# Minibinder mutations against a Knr4/Smi1-like protein

The target was a Knr4/Smi1-like domain-containing protein, or possibly one domain of it.

Target sequence: MSEQLSRWYRGRLVVGPFKPFEVDEVERLEWAIGLPLPSSYRSFLEAAGGKRLTYSVRLPACEPEPFQSFDDLYQLGRDDDGDYGWGTLLGEYRRSRDGWLAQEVSLAGLLPIARNGGSDTLFLDLNPATHGQLHAFVHGIPIPGYLPKGVFTKVADDFGAYLHSLFVEPDLAADTWADAVESDSTDPWRRTVEEWLDKELPGWRAESWAAASVPERGV

Its site consisted mostly of loops and was faced by a 67-residue minibinder.

Starting binder: DIEELYELEKRELKEFKRLMYKIYDPLDIIIDPEFDEEKIRYIFYLRIKNGEERRFYFEDGELKEIE

The predicted pose of the binder on its target:
């Protein structure tokens, strides 16, 4: 089980474990949906079908909370028996058809591909006229006396555009670094986080939250 | 105060996710916050892929489970 911790894909860091690409699993998924996957997303699954993509995207339709995340990526798989279809593209597709959201909006041709802990969901549009677009459903925050409204909004023209639009919020960087420095400077994950922040948030080491001591690094 | 409740939800949800992700694969669970108007606090519903559902809240910074 010596799995690669992460891979850079089109300038973004995808965290493993990585699911081996199996053509029959793609064919099974496409057959169940009745529509083909867009090439940009299929290429992603081939190169970097990992578990996490820890980034934010700006969704103006979600004001006053425009920064949203869909960190937890669904993966190809064929063993959704007994697991109620959790975490695989095919299983989550089937589960979404019977969920409450399907009673409110048409999910026809929309494939769920990611979530972020709760019911907020990123969808890949497989319909011919809009093929390859991304959409999201985002819940409102429950507050007394306020009826939260879910937002269903377009996110990007295709998966490549989605990746290009991603960014790292400073608060997320601070939290990720705080967890990483619980390990010593030789820990592979800690080194991965440093590489990530060097790329995504240049100048991060000057921030007050980055004051963790790093042995053998010049001061 | 709506801003205080919003900041409370964000802080507690973040901490709850951190604690749950030490125990569960993120794709094996779904976390849904709800507000309990009687107790004036957030309840975090945890749905687990095995069919189990658990409910939690924070009191004085400690996580507690509702049976």
């Amino acid at each position: 089980m010596s799995e690669q911790l992460s891979r850079w894909y089109r300038g973004r860091l995808v965290v493993g474990p990585f699911k081996p690409f199996e053509v029959d699993e793609v064919e099974r998924l496409e057959w169940a949906i009745g529509l083909p996957l867009p090439s940009s997303y299929r290429s992603f699954l081939e190169a970097a079908g990992g578990k996490r993509l820890t980034y934010s995207v700006r969704l103006p339709a979600c004001e006053p909370e425009p920064f949203q995340s869909f960190d937890d990526l669904y993966q190809l798989g064929r063993d959704d028996d007994g697991d109620y279809g959790w975490g695989t593209l095919l299983g989550e597709y089937r589960r979404s058809r019977d969920g409450w959201l399907a009673q409110e909006v048409s999910l026809a041709g929309l494939l769920p591909i990611a979530r972020n802990g709760g019911s907020d969901t990123l969808f890949l549009d497989l319909n011919p006229a809009t093929h390859g677009q991304l959409h999201a459903f985002v819940h409102g925050i429950p507050i007394p006396g306020y009826l939260p409204k879910g937002v269903f909004t377009k996110v990007a023209d295709d998966f490549g555009a989605y990746l290009h639009s991603l960014f790292v919020e400073p608060d997320l960087a601070a939290d990720t670094w705080a967890d990483a420095v619980e390990s010593d400077s030789t820990d592979p994950w800690r080194r991965t986080v440093e590489e990530w922040l060097d790329k995504e948030l240049p100048g991060w080491r000057a921030e007050s939250w980055a004051a963790a001591s790093v042995p053998e690094r010049g001061v | 105060d709506i801003e205080e409740l919003y900041e409370l939800e964000k802080r507690e949800l973040k901490e709850f996710k951190r604690l749950m992700y030490k125990i569960y694969d993120p794709l094996d669970i779904i976390i849904d916050p709800e507000f309990d108007e009687e107790k004036i606090r957030y309840i975090f519903y945890l749905r687990i892929k095995n069919g189990e559902e658990r409910r939690f809240y924070f009191e004085d910074g400690e996580l507690k489970e509702i049976e």

On the target, Trp86, Arg115 and Gly117 to Ser119 met the binder's first strand and nearby loops. A hydrophobic target loop, Ile141 to Pro144, met the binder's first helix and first two strands, while target Asp175 lay against that helix. All structures and outcomes here were predicted by computation, and none was measured. Mutations always refer to the binder.

## 1. p.Asp32Trp/p.Lys49Phe

Binder Asp32, in the first strand, hydrogen-bonded to target Ser119, while binder loop residue Lys49 paired with target Asp83 and rested on Trp86. The double mutant ranked far lower than the start and was dropped. It could not be placed reliably on the target. Trading polar contacts for aromatic bulk may have been responsible, but neither mutation was tested alone.

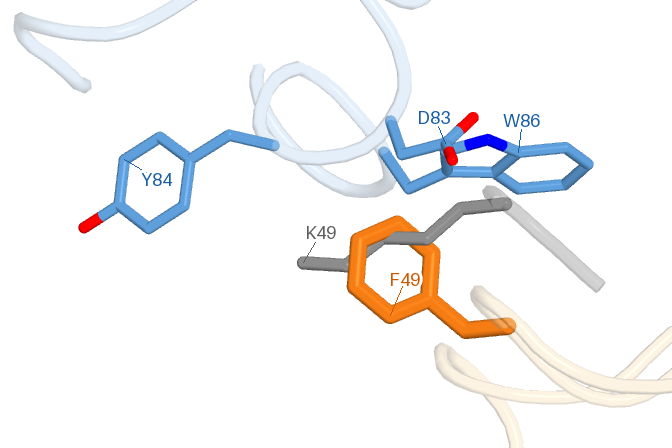
The p.Lys49Phe site, with the old side chain in gray, the new one in orange, and target Asp83, Tyr84 and Trp86 in blue. Each close-up shows one of several predicted models, with close polar atoms joined by dashes; only those that persist from model to model count as bonds in the text.

## 2. p.Leu27Ala

Leu27, in a binder loop, lay against target Asp72, Tyr74, Gly87 and Arg115, and its backbone hydrogen-bonded to Arg115. Alanine ranked higher and became the running best.

Ala27 kept that bond and added a backbone bond to target Trp86. New hydrogen bonds also joined the backbone of binder Pro26 to target Arg115, and binder Asp32 to the backbone of target Ser119. Binder Lys17 and Asp25 lost their links to target Asn116 and Lys51, respectively. The smaller side chain probably let the loop's backbone settle more favorably.

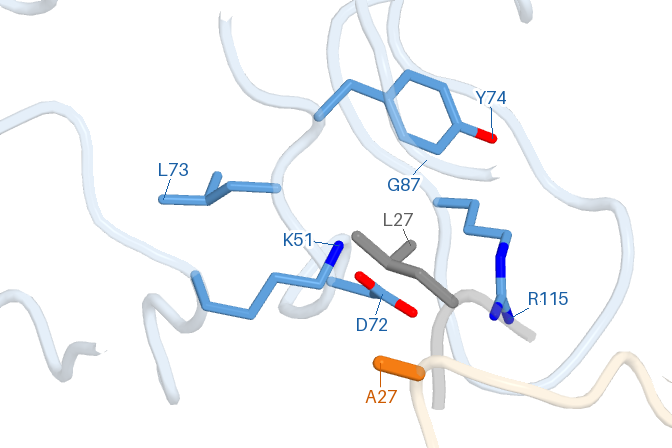
The p.Leu27Ala site beside target Asp72, Tyr74, Gly87 and Arg115.

## 3. p.Lys14Arg

Lys14, on the binder's first helix, only grazed target Asp175. Arginine was expected to hurt binding and was not kept. It formed salt bridges with target Asp171 and Asp175, and binder Lys22 paired with target Glu182, but binder Ala27 lost its bond to target Arg115. Extra charge pairs at this edge appeared to be a poor guide to overall fit.

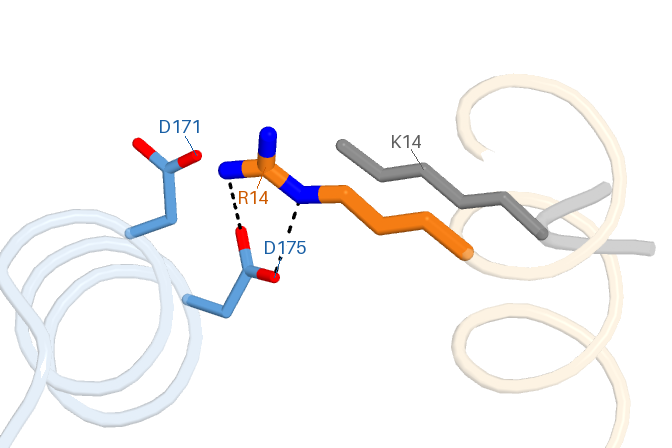
The p.Lys14Arg site with target Asp171 and Asp175.

## 4. p.Ile30Trp

Ile30, in the binder's first strand, nestled against target Trp86, Arg115 and Gly118. With tryptophan the design ranked far lower, leaving the running best unchanged. The ring touched only target Gly118 and Ser119, and binder Ala27 lost its backbone bonds. Tryptophan was probably too large for the space, and new salt bridges to target Asp179 did not compensate.

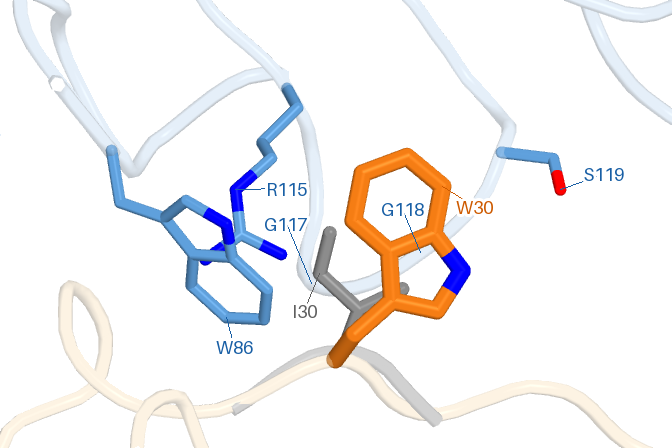
The p.Ile30Trp site among target Trp86, Arg115, Gly118 and Ser119.

## 5. p.Ala27Glu/p.Arg47Asn

Binder Ala27 bonded through its backbone to target Trp86 and Arg115, while Arg47, in the binder's second strand, lightly touched target Trp86 and Ser119. The pair ranked far lower and was discarded. No dependable bound arrangement emerged. Glutamate might have crowded the loop or been repelled by target Asp72, though its effect could not be separated from the loss of arginine.

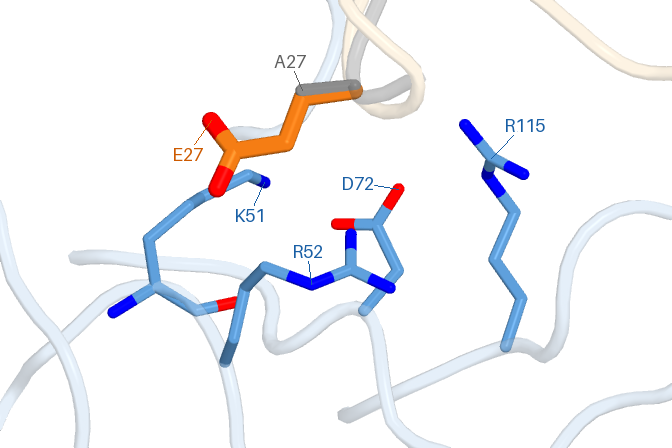
The p.Ala27Glu site, overlaid on the earlier design's pose, near target Lys51, Arg52, Asp72 and Arg115.

## 6. p.Ile30Asn

Binder Ile30 offered a branched hydrocarbon surface to target Trp86, Arg115 and Gly118. Asparagine was expected to hurt greatly, so isoleucine stayed. The binder's position became uncertain, leaving no contacts to interpret. A small polar amide presumably could not replace the hydrophobic packing.

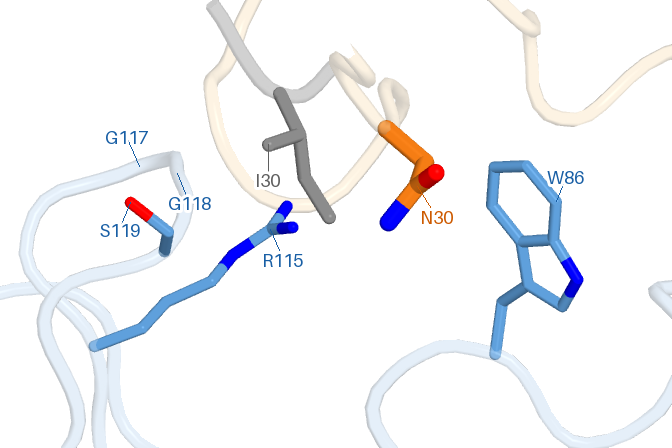
The p.Ile30Asn site with target Trp86, Arg115 and Gly118.

## 7. p.Ile30Tyr

Tyrosine replaced the same isoleucine against target Trp86, Arg115 and Gly118. This design ranked far lower and was set aside. The ring touched target Trp86, Gly118 and Ser119 and hydrogen-bonded to the Ser119 backbone, but like tryptophan it lost the packing against Arg115. Together, the substitutions suggested a need for a compact, nonpolar side chain.

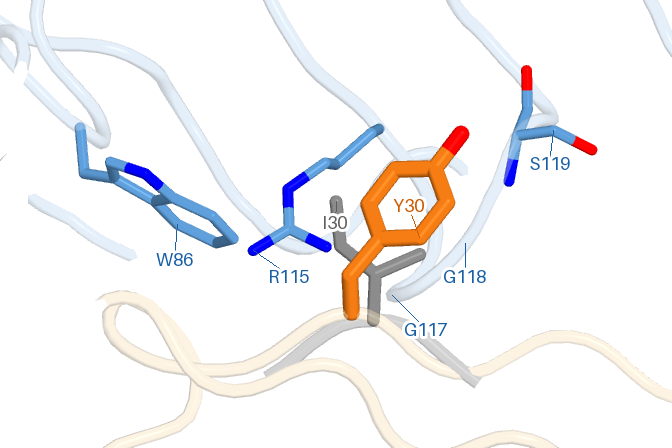
The p.Ile30Tyr site with target Trp86, Arg115, Gly118 and Ser119.

## 8. p.Leu13His/p.Tyr42Phe

Binder Leu13, in the first helix, had no persistent target contact. Binder Tyr42, in the second strand, leaned on target Pro142 and hydrogen-bonded to its backbone. Together the mutations were expected to help, and both joined p.Leu27Ala in the running best.

Phe42 gave up the hydrogen bond but lay against target Pro142 and Ile143, while binder His13 made no lasting contact. A ring without the hydroxyl may have suited this hydrophobic loop better, although an indirect contribution from histidine could not be excluded.

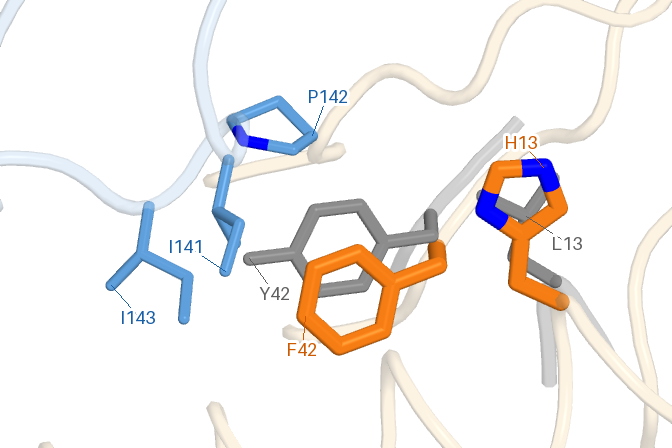
The p.Tyr42Phe and p.Leu13His sites with target Ile141, Pro142 and Ile143.

## 9. p.Glu34Asp

Glu34, in the binder's first strand, just brushed target Pro142. Aspartate ranked about the same and was not adopted. Its contact was equally marginal, so shortening the side chain while keeping its charge probably changed little.

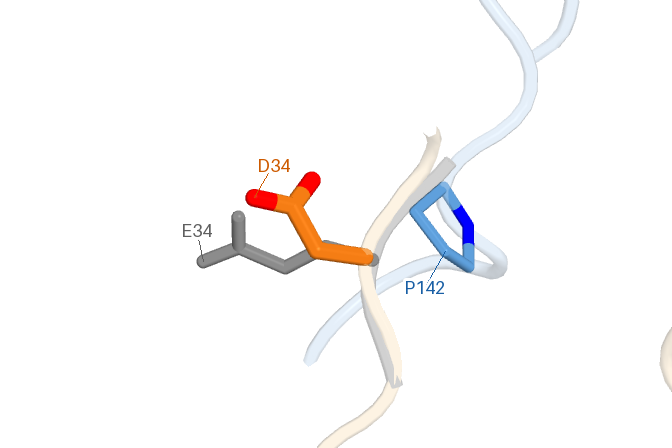
The p.Glu34Asp site near target Pro142.

## 10. p.Lys14Arg/p.Phe35Tyr

Binder Lys14 grazed target Asp175, and Phe35, in the binder's first strand, rested on target Pro144. The combination ranked lower, and the running best stood. Arg14 formed a salt bridge with target Asp175, while Tyr35 preserved the proline contact. Given trial 3, arginine was the likelier cause.

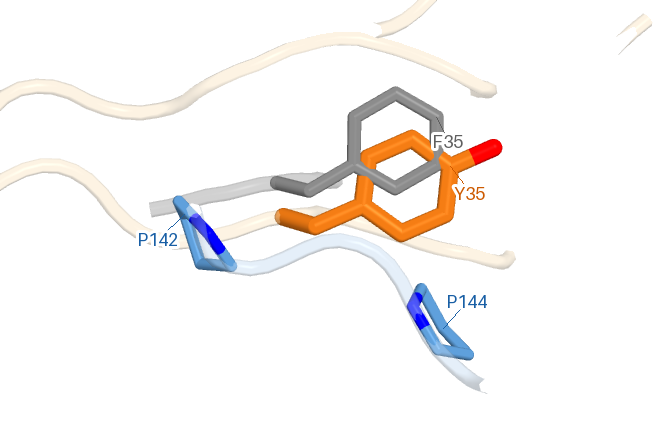
The p.Phe35Tyr site beside target Pro142 and Pro144.

## 11. p.Tyr6Ile/p.Lys14Arg

Tyr6, on the binder's first helix, hydrogen-bonded to target Glu65 and lay against Glu65, Ile141 and Tyr146. Binder Lys14 skimmed target Asp175. These mutations were expected to hurt and were dropped.

Ile6 retained target Ile141 and Tyr146 but lost Glu65. Binder Arg14 paired with target Asp171 and Asp175, and binder Arg18 and Lys22 with target Asp179, while binder Ala27 lost its backbone bonds. The missing hydrogen bonds may have mattered, but isoleucine's own effect remained unresolved.

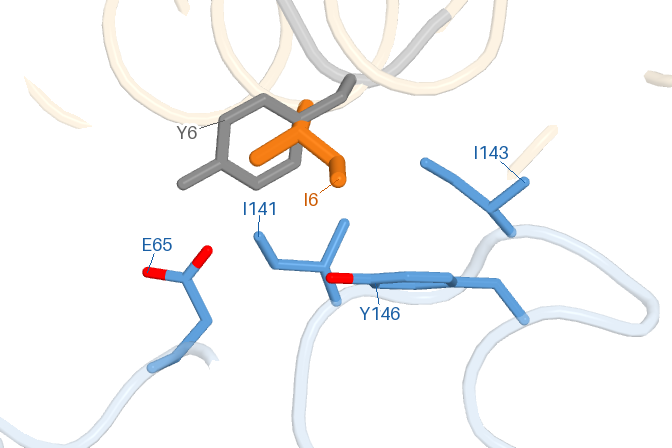
The p.Tyr6Ile site among target Glu65, Ile141, Ile143 and Tyr146.

## 12. p.Lys14Arg/p.Glu34Ala

Binder Lys14 and Glu34 made only glancing contact with target Asp175 and Pro142, respectively. The variant ranked far lower and was not carried forward. Arg14 bridged to target Asp171 and Asp175, and Ala34 still hardly reached the proline. These contacts did not explain the size of the drop.

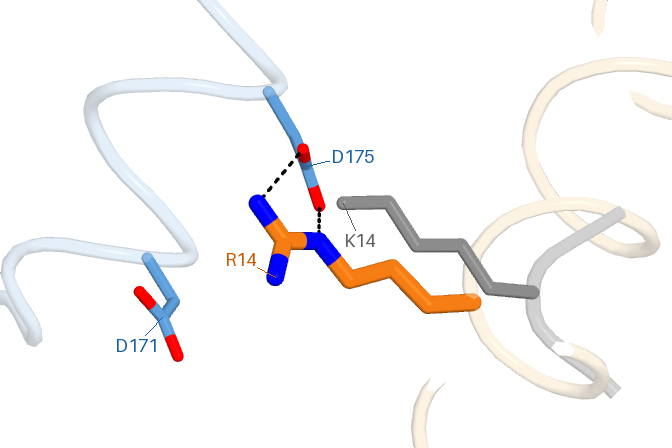
The p.Lys14Arg site facing target Asp171 and Asp175.

## 13. p.Lys14Arg

Binder Lys14, in faint contact with target Asp175, was mutated alone, now in the design carrying His13 and Phe42. Arginine ranked lower, so lysine remained. Salt bridges formed from binder Arg14 to target Asp175 and from binder Lys22 to target Glu182. Binder Ala27 touched target Lys51 and kept its backbone bonds, so the bond lost in trial 3 could not be a general explanation for arginine's cost.

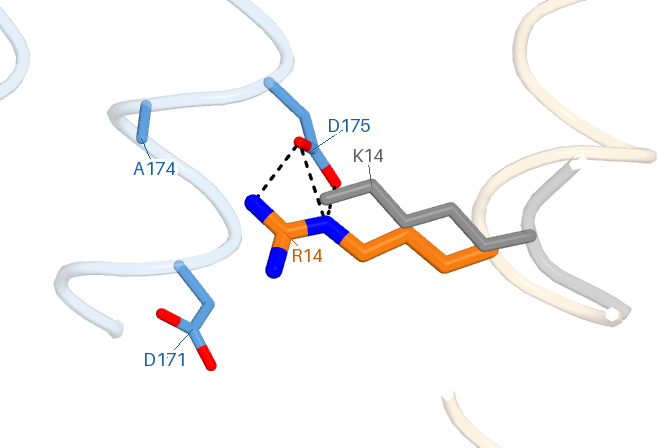
The p.Lys14Arg site with target Asp171, Ala174 and Asp175.

## 14. p.Glu34Ala/p.Phe35Tyr

In the binder's first strand, Glu34 brushed target Pro142 and Phe35 sat against target Pro144. The pair was expected to make little difference, and the running best was retained. Ala34 stayed marginal, while Tyr35 touched both prolines. Keeping an aromatic ring probably sufficed, and the result further implicated arginine in trials 10 and 12.

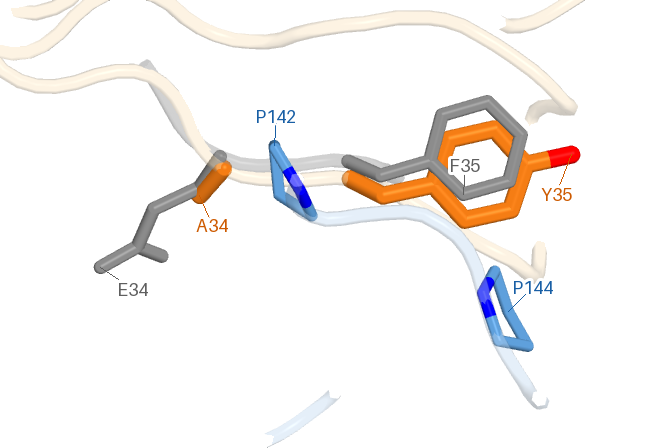
The p.Glu34Ala/p.Phe35Tyr sites beside target Pro142 and Pro144.

## 15. p.Glu9Gly

Glu9, in the binder's first helix, pressed against target Pro142. Glycine was expected to hurt severely and was rejected. It scarcely reached target Ile141, and binder Pro33 and Phe42 both lost target Pro142. Binder Tyr6 exchanged its packing against target Glu65 for Ile143 and Leu147. Glycine, which lacks a side chain and tends to weaken helices, may have unsettled this whole patch.

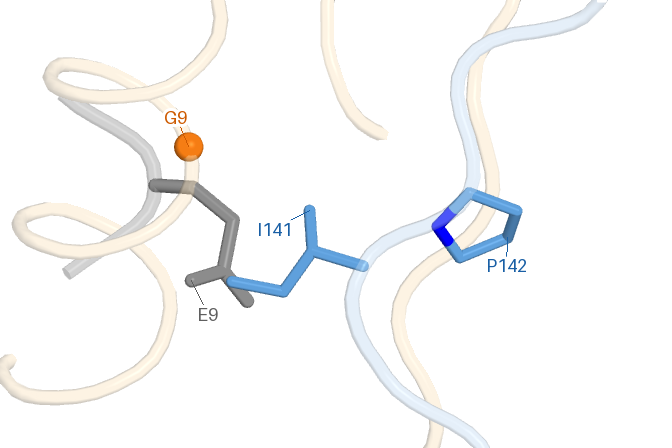
The p.Glu9Gly site with target Ile141 and Pro142.

## 16. p.Lys14Arg/p.Glu37Asp

Binder Lys14 lightly touched target Asp175, and Glu37, in a binder loop, lay against target Pro144. This pair ranked lower and was not kept. Arg14 paired with target Asp175, while the shorter Asp37 had no stable target contact. The lost reach may have contributed, but arginine alone had already lowered the ranking.

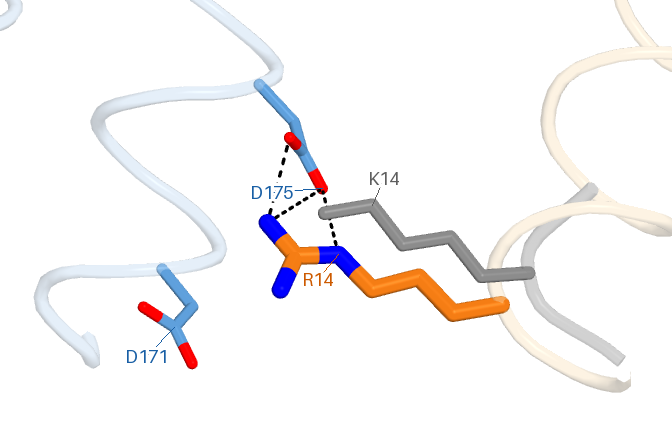
The p.Lys14Arg site near target Asp171 and Asp175.

## 17. p.Ile29Val

Ile29, in the binder's first strand, hydrogen-bonded through its backbone to target Arg115. Valine left the ranking essentially unchanged, and isoleucine stayed. The bond persisted, probably because either beta-branched residue could support the same backbone shape.

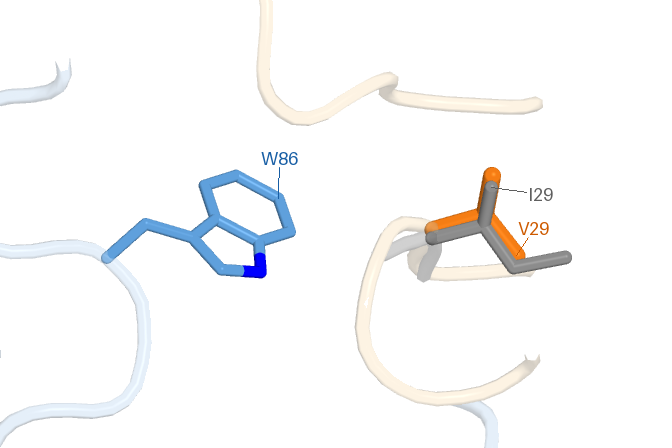
The p.Ile29Val site near target Trp86.

## The best design and what the target wants

The overall best came from trial 8, carried p.Leu13His/p.Leu27Ala/p.Tyr42Phe and ranked higher than the start, with a confidently predicted interface.

Final binder: DIEELYELEKREHKEFKRLMYKIYDPADIIIDPEFDEEKIRFIFYLRIKNGEERRFYFEDGELKEIE

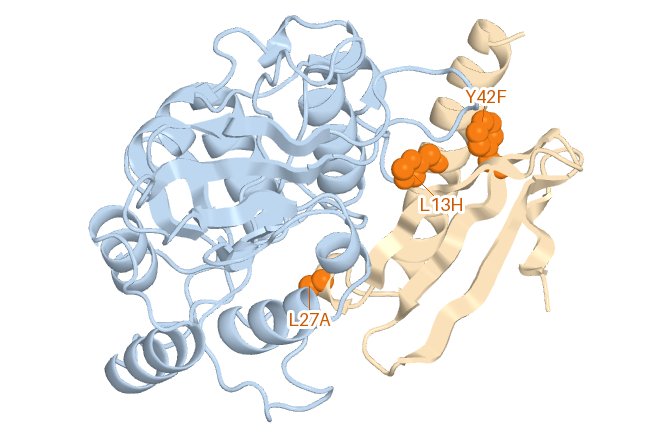
The whole final complex, with the target in pale blue, the binder in pale orange and side chains that differ from the start as orange spheres.

The predictions favored backbone hydrogen bonds from binder positions 26, 27, 29 and 31 to the target surface formed by Trp86, Arg115 and Gly117. On the binder, this region was best served by a small alanine at 27 and a compact, hydrophobic isoleucine at 30, while 29 accepted isoleucine or valine. The best design also kept binder Asp32 and Arg47 bonded to target Ser119, and binder Lys49 against target Asp83 and Trp86, though none was tested alone.

Around the target's Ile141 to Tyr146 loop, the predictions favored broad packing by binder Leu5, Tyr6, Glu9, Pro33 and Glu37, with an aromatic ring at 35 and phenylalanine at 42, the latter tested only alongside His13. Binder position 34 appeared to contribute little directly.

The predictions disfavored aromatic residues or asparagine at binder position 30, glycine at 9, and the pairs p.Asp32Trp/p.Lys49Phe and p.Ala27Glu/p.Arg47Asn. They also preferred lysine at 14, since every design with arginine there ranked lower despite its added salt bridges.